# Substitutions in a nanobody modelled against a nitrogen-responsive regulatory protein

The target was a nitrogen-responsive regulatory protein from Bacillota, possibly a single domain of it: MKINDELFDYFKQAGTIKHYQKNDIIYMQDDHADELCLVLKGRVRVYHITKNGDEINYDVLDKGRIFGESSLYENAYRPTTVSAINDVEIITCHLEDLYPYLSSSLDLTITLLKMFNDNCNHLTQLLKWAQTYDRFEKVAAFLYELSATNNIEKNLLFGDIPYTHQEIADSLAISRVTVTKVLNQFKDEGLISIEYGHIKVLKRDKLYEQYLSTLV

The starting binder was a 122-residue nanobody: QVQLQESGGGLVQAGGSLRLSCAASGRTDSVNAMGWFRQAPGKEREFVAAVNLKRDITYNADSVKGRFTISRDNAKNTVSLQMNSLKPEDTAVYYCAAGQILSPRAERYDYWGQGTQVTVSS

Predicted structure:
Amino acid sequence: MKINDELFDYFKQAGTIKHYQKNDIIYMQDDHADELCLVLKGRVRVYHITKNGDEINYDVLDKGRIFGESSLYENAYRPTTVSAINDVEIITCHLEDLYPYLSSSLDLTITLLKMFNDNCNHLTQLLKWAQTYDRFEKVAAFLYELSATNNIEKNLLFGDIPYTHQEIADSLAISRVTVTKVLNQFKDEGLISIEYGHIKVLKRDKLYEQYLSTLV
Amino acid sequence: QVQLQESGGGLVQAGGSLRLSCAASGRTDSVNAMGWFRQAPGKEREFVAAVNLKRDITYNADSVKGRFTISRDNAKNTVSLQMNSLKPEDTAVYYCAAGQILSPRAERYDYWGQGTQVTVSS
């Protein structure tokens, strides 16, 4: 039995499926935090809004990722804002409704802990790139890692990256203008081809070479 | 040193509409967010909607999503709350608030209006 399938079943029993359209806010920074969230479909963006209305991006989460873990802390408020990038389905679950399942299943509890650890590892990688990689190295590493994924559920082939320039920028916390310049250079070098909302990696080994000397 | 002037409250039948307005005056250069909170008798003050005045980013409470729309009027530092499909449960005193950052938490707002009564009859 797949551990992820079992987790999905428990979330469905304990929670509520909610639907969001592009740009809908799922929750706002400073909201009361009492629900854990699981992405079923689409992508969400994690960010905060400054007093000037600038959005500072932290992460992009897709199917199978969890968020809203601040709700584990009593009387917590959301530290970030989460919005739908496209058409999104999530399961929201009050933690009180999830706890009985966790207490009765060690396997479910371990699976959830692994999912939180995956979030920590993902953020650690983003932090390492932010501190060590330049803009070319960040984009190359991002494309290289995504191009290795066979995403049958998204009906994508190896080398297919179903991201817009803005979504790449949000994922790497750099400007869209910077991403577009880097992607155009990689296109001119024959490393990738670019279509709206879709990038194809043509030479994975050449992308790897862009950041190999800085590899952390 | 920021003054908030509310207008537009009143009595309306269920299913009706009402438009609230709030104008900020005084030293408004530090006002970056404005919003609406409401308080029904015997209940805690609750968030309704807010907007970031620099970028027109809006946020609505779930209880009013799809029915209420906050918008910035033509004048800077003026906001309106369009309330459609009003229910008796929307009956409350509605307070305009202003502060530094867009938030659903009342504690983040430094300036408050006197409130305007909205009454929705069956």

Residues are numbered sequentially along each chain, without an antibody numbering scheme. All structures and binding effects described here were computed, and none was measured.

The site had an acidic loop (target D30 and D31), nonpolar side chains (I25, M28 and I49), and a loop at K51 and N52 leading into a strand at G53 and D54. The binder's CDR3 covered the acidic loop, while CDR2 reached the nonpolar patch and the strand. Each variant was compared with the baseline, the best design up to that point.

## CDR3 and the loops at D30 and K51

The first variant was P104K/R108D. Binder P104 had rested against target D30 and D31, and R108 had formed a salt bridge with D30. The pair was predicted to weaken binding greatly, and no reliable pose emerged. An aspartate might repel D30, and losing proline might loosen CDR3, but the effects could not be separated.

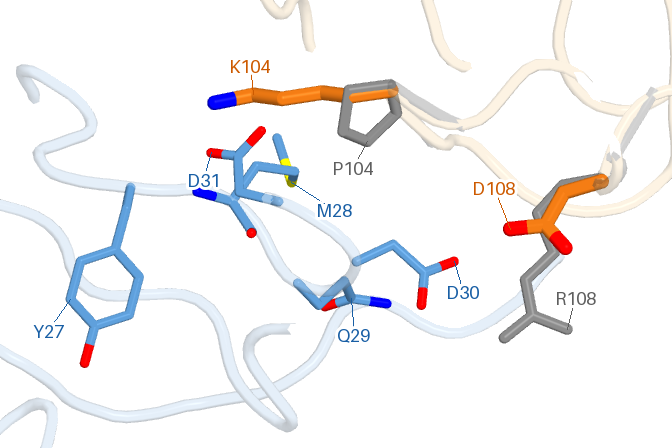
P104K/R108D overlaid on the baseline pose near target D30 and D31, with old side chains gray, new ones orange and target residues blue. These views use one predicted model apiece and draw its polar contacts as dashes; the text follows the consensus of the predictions, so the two can differ.

N52H/I101L changed a CDR2 asparagine that hydrogen-bonded to the backbone of target K51 and a CDR3 isoleucine that grazed Q29, I49 and K51. This variant was predicted to strengthen binding and became the baseline. H52 hydrogen-bonded to the target backbone at K51 and G53 and lay against N52 and G53, while binder L101 and Q100 settled against K51. A closer fit around this loop probably helped, though neither substitution could be credited alone.

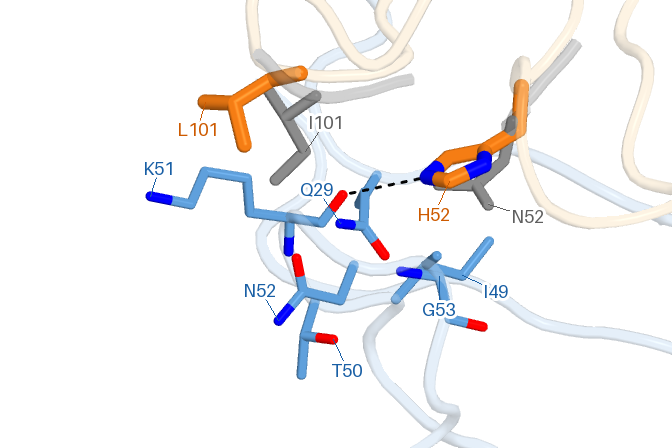
N52H/I101L beside target K51, N52 and G53.

L101T replaced the leucine lying against target K51. Binding was predicted to weaken. The binder adopted a different pose, with T101 hydrogen-bonded to the backbone of target Q13. The shorter, polar threonine may have been a poor partner for the lysine's hydrocarbon stem.

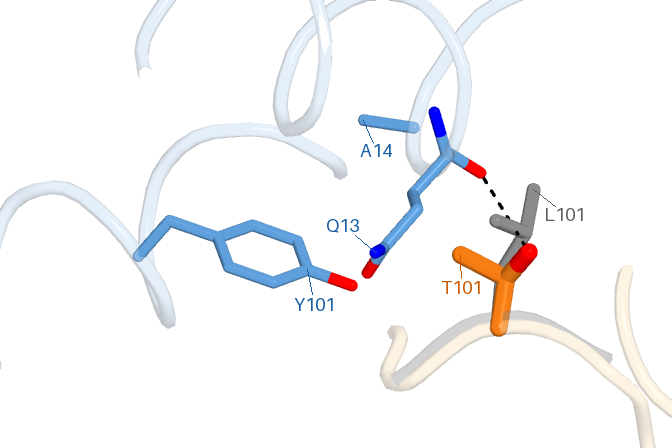
L101T near target Q13 and A14, with the old binder overlaid on the new pose.

I57Y/L101E altered the binder's contacts with target I49 and K51, respectively. Binding was predicted to weaken sharply, and the complex could not be modelled with confidence. Any attraction between glutamate and K51 was apparently insufficient to offset the changes.

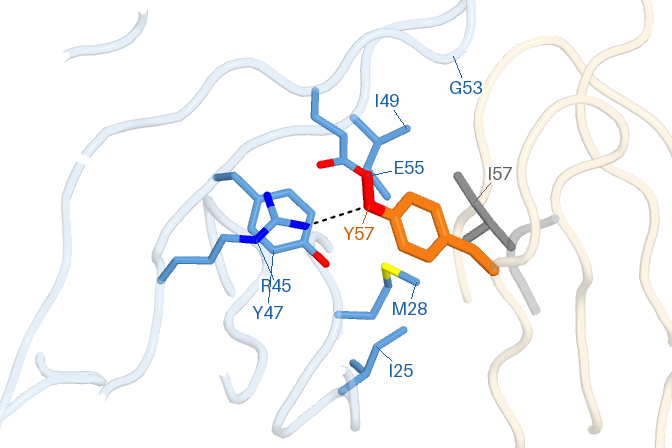
I57Y near target I49, G53 and E55.

## CDR2 and the strand at G53

Binder T58 only brushed target I25. T58Y was predicted to weaken binding. The tyrosine remained just as peripheral, and the contacts did not explain the loss.

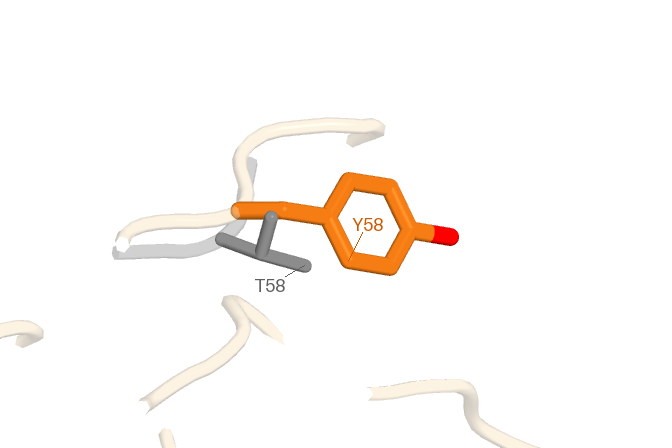
T58Y, with no target residue close enough to draw.

R55N removed an arginine that lay against target G53 and formed a salt bridge with D54. The change was predicted to weaken binding. N55 made no lasting contact, the pose shifted, and binder H52 lost its contacts with target N52 and G53, as did Q100 with K51. A long, positive side chain here seemed to steady the neighbouring interface.

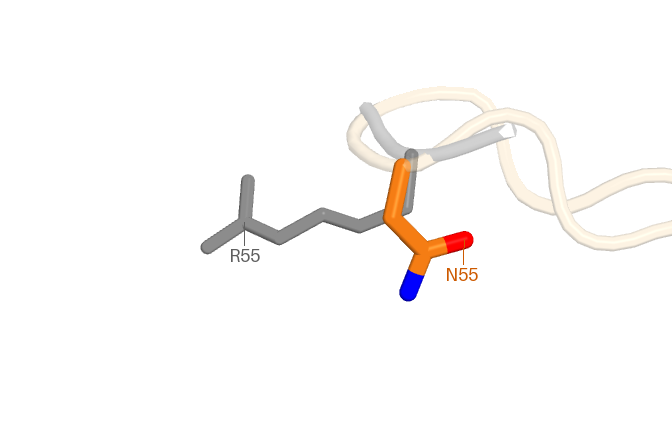
R55N, with the old binder overlaid on the new pose and no target residue close enough to draw.

I57Y was next made alone, replacing the isoleucine against target I49. Binding was predicted to weaken. Y57 kept that contact and hydrogen-bonded to target E55, but binder Q100 left K51, perhaps because the large ring altered the fit. The loss was milder than with I57Y/L101E, suggesting that the glutamate had added to the cost.

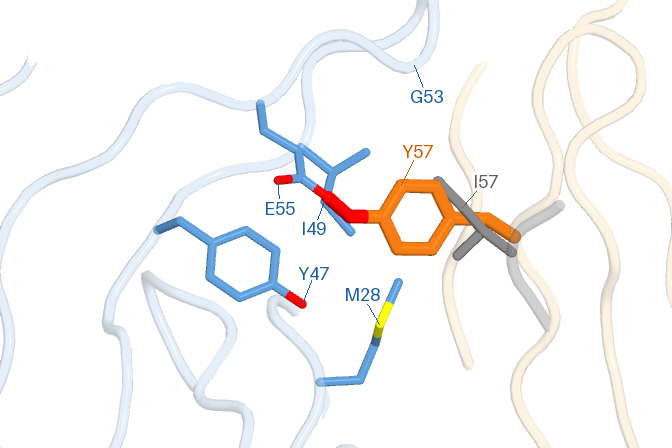
I57Y beside target I49 and E55.

R55K/I57H changed both the salt-bridge partner of target D54 and the isoleucine against I49. Together they were predicted to strengthen binding, and both entered the baseline. K55 preserved the arginine's contacts. H57 touched target I49, G53 and E55 and hydrogen-bonded to the G53 backbone. The compact polar ring may have suited this strand, where glycine leaves the backbone accessible, but its contribution was not isolated.

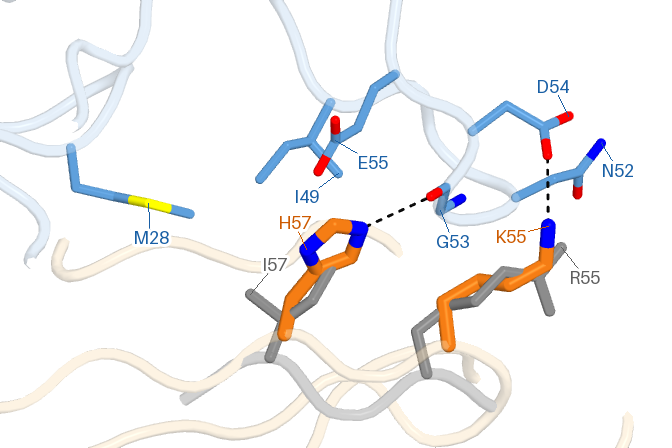
R55K/I57H along target I49, G53, D54 and E55.

## The loops on either side of the site

P104K/R108I replaced the proline against target D30 and D31 and the arginine paired with D30. Binding was predicted to weaken severely, with no dependable pose. Since isoleucine is neutral, repulsion from position 108 could not explain this result, leaving the proline substitution, the missing salt bridge or both as likely causes.

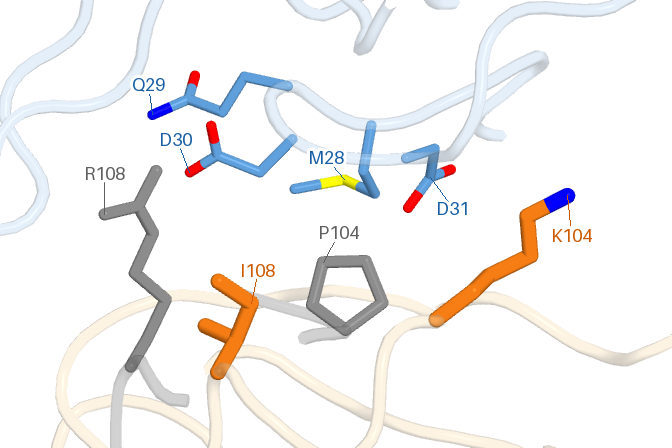
P104K/R108I near target D30 and D31.

H52Q exchanged the histidine that gripped the target from K51 to G53. This was predicted to weaken binding greatly. The binder moved to another pose, where Q52 only skimmed target Y101. Glutamine can also donate hydrogen bonds, so the shape and rigidity of the histidine ring probably mattered.

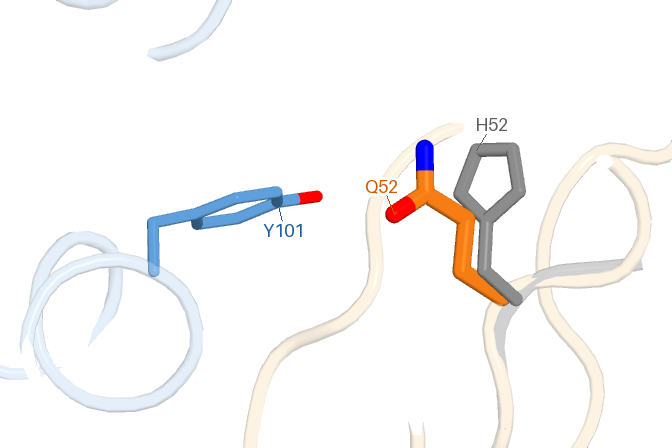
H52Q near target Y101, with the old binder overlaid on the new pose.

## The M28 patch and its surroundings

Binder Y59 lay on target I25 and M28 and hydrogen-bonded to D31. Y59E was predicted to weaken binding sharply and gave no reliable pose. The likely cost came from removing a ring from nonpolar partners while placing a negative charge near D31.

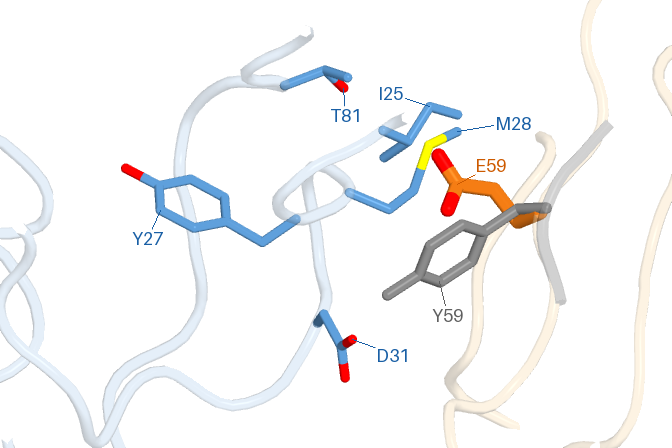
Y59E overlaid on the baseline pose near target I25, M28 and D31.

N32R/K55G changed a CDR1 asparagine touching target K51 and the lysine paired with D54. The variant was predicted to weaken binding. Binder R32 hydrogen-bonded to target N52, and H57 to E55, but G55 held no stable contact. The new bonds may not have compensated for the salt bridge, consistent with R55N.

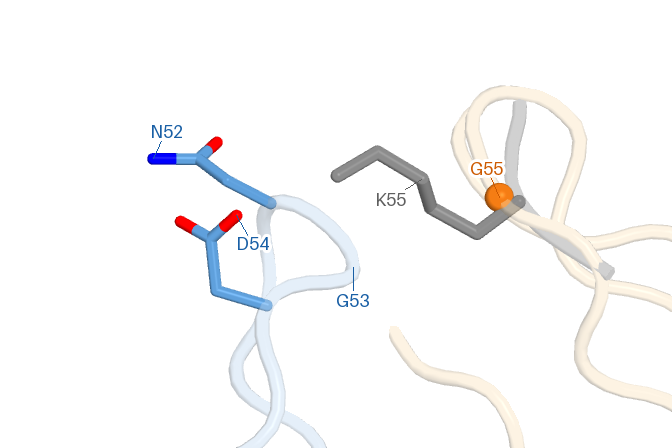
K55G beside target N52, G53 and D54.

Y59H/P104I replaced the tyrosine on target I25, M28 and D31 and the proline on D30 and D31. Binding was predicted to weaken greatly, and the binder could not be placed reliably. A more polar ring on the nonpolar patch, a less constrained CDR3, or both could have been responsible.

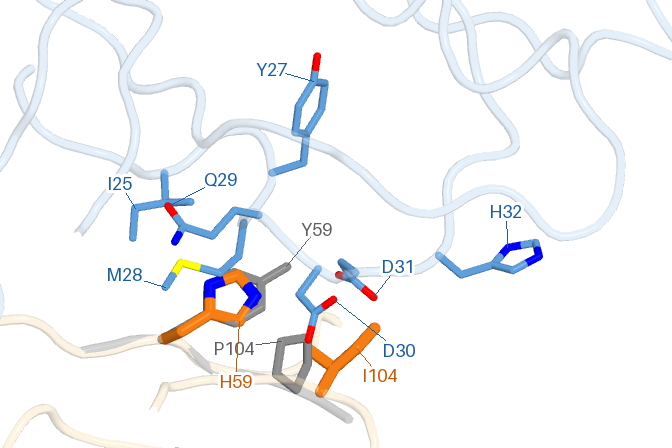
Y59H/P104I overlaid on the baseline pose near target I25, M28, D30 and D31.

In H57T/P104K, the histidine had spanned target I49, G53 and E55, and the proline had met D30 and D31. The combination was predicted to weaken binding severely, again without a credible pose. Every variant containing P104K had fared this way despite the nearby acids, which cast suspicion on it, although it was never tested alone.

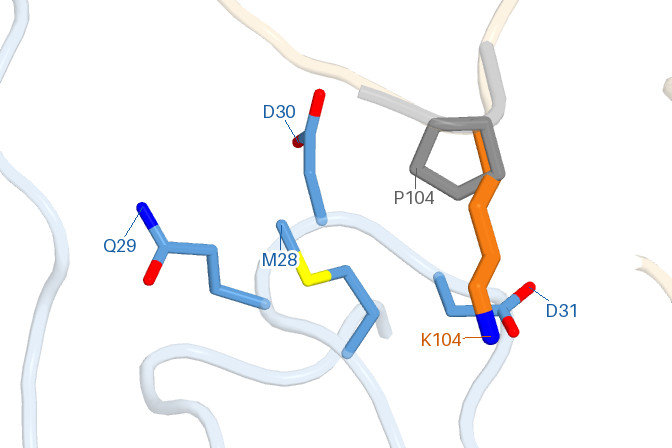
P104K overlaid on the baseline pose near target D30 and D31.

L101N/S103Y changed the leucine against target K51 and a serine hydrogen-bonded to D30. These substitutions were predicted to weaken binding greatly and left the pose uncertain. Asparagine offered less nonpolar surface, and tyrosine may have been too bulky for the serine's place.

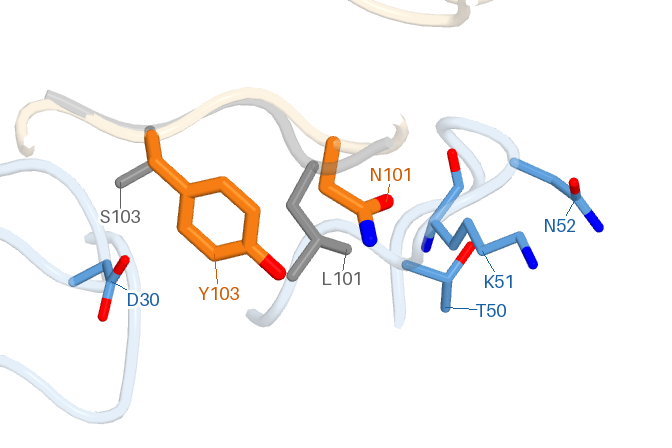
L101N/S103Y overlaid on the baseline pose near target D30 and K51.

Y59F removed the hydroxyl from the ring that lay on target I25 and M28 and hydrogen-bonded to D31. It was predicted to strengthen binding and was carried forward. F59 lost the hydrogen bond but added contacts with target Q29 and I49. Binder framework residue F47 now met M28, while L102 left it. Nonpolar packing appeared to be worth more here than the bond to D31.

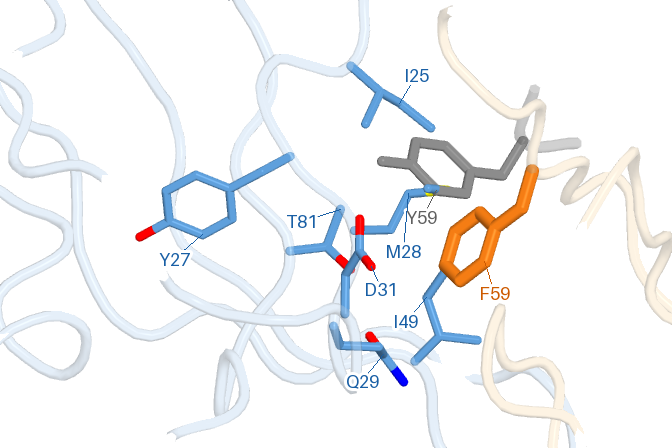
Y59F among target I25, M28, Q29 and I49.

N32P/L101D replaced an asparagine that by now only grazed target K51 and the leucine resting against it. Binding was predicted to weaken sharply, with no trustworthy pose. As with glutamate, an acid at 101 brought no evident benefit from the nearby lysine, though proline might also have distorted CDR1.

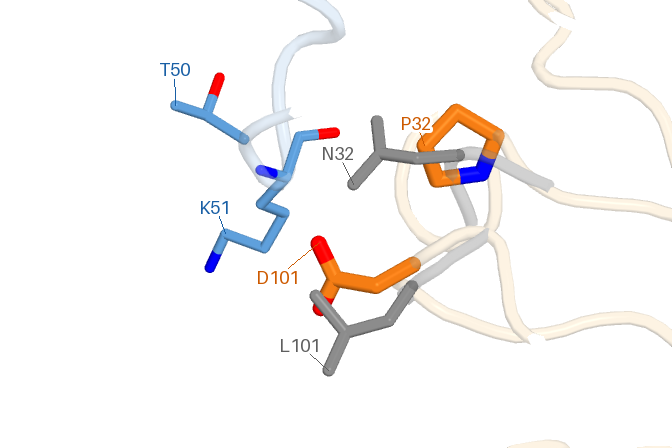
N32P/L101D overlaid on the baseline pose near target T50 and K51.

## The overall design and the target's preferences

The best design carried N52H/R55K/I57H/Y59F/I101L: QVQLQESGGGLVQAGGSLRLSCAASGRTDSVNAMGWFRQAPGKEREFVAAVHLKKDHTFNADSVKGRFTISRDNAKNTVSLQMNSLKPEDTAVYYCAAGQLLSPRAERYDYWGQGTQVTVSS

Its interface was modelled with confidence, and it was predicted to bind far more strongly than the starting nanobody.

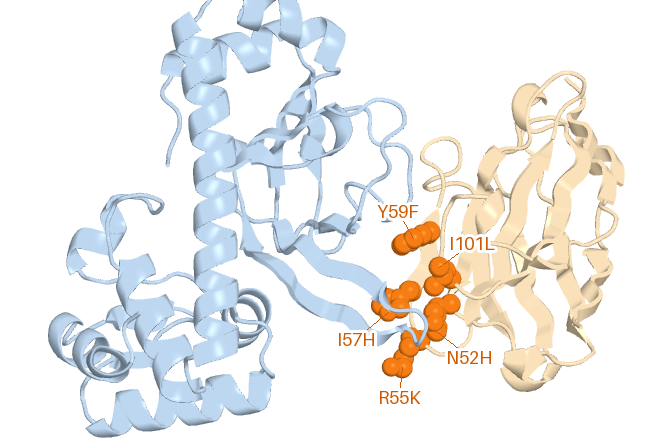
The final complex, with the target pale blue, the binder pale orange and the substituted side chains as orange spheres.

In CDR2, the predictions favored histidine at binder 52 against the target backbone at K51 and G53, lysine or arginine at 55 opposite D54, and a nonpolar aromatic ring at 59 over I25, M28 and I49. Histidine at 57, reaching the G53 backbone, was favored together with K55. In CDR3, they favored leucine at 101 against target K51 and retention of S103, P104, R105 and R108 around D30. Support for that last group was less direct, because R105 was never varied and the others changed only in pairs.

The predictions argued against glutamine at binder 52, short uncharged residues at 55, tyrosine at 57 or 58, and glutamate at 59. Polar or acidic residues at 101 and replacements of P104 also fared poorly, though mostly alongside other substitutions. An added hydrogen bond or a nearby opposite charge was not enough by itself, and the favored designs combined close packing with the salt bridges to target D30 and D54.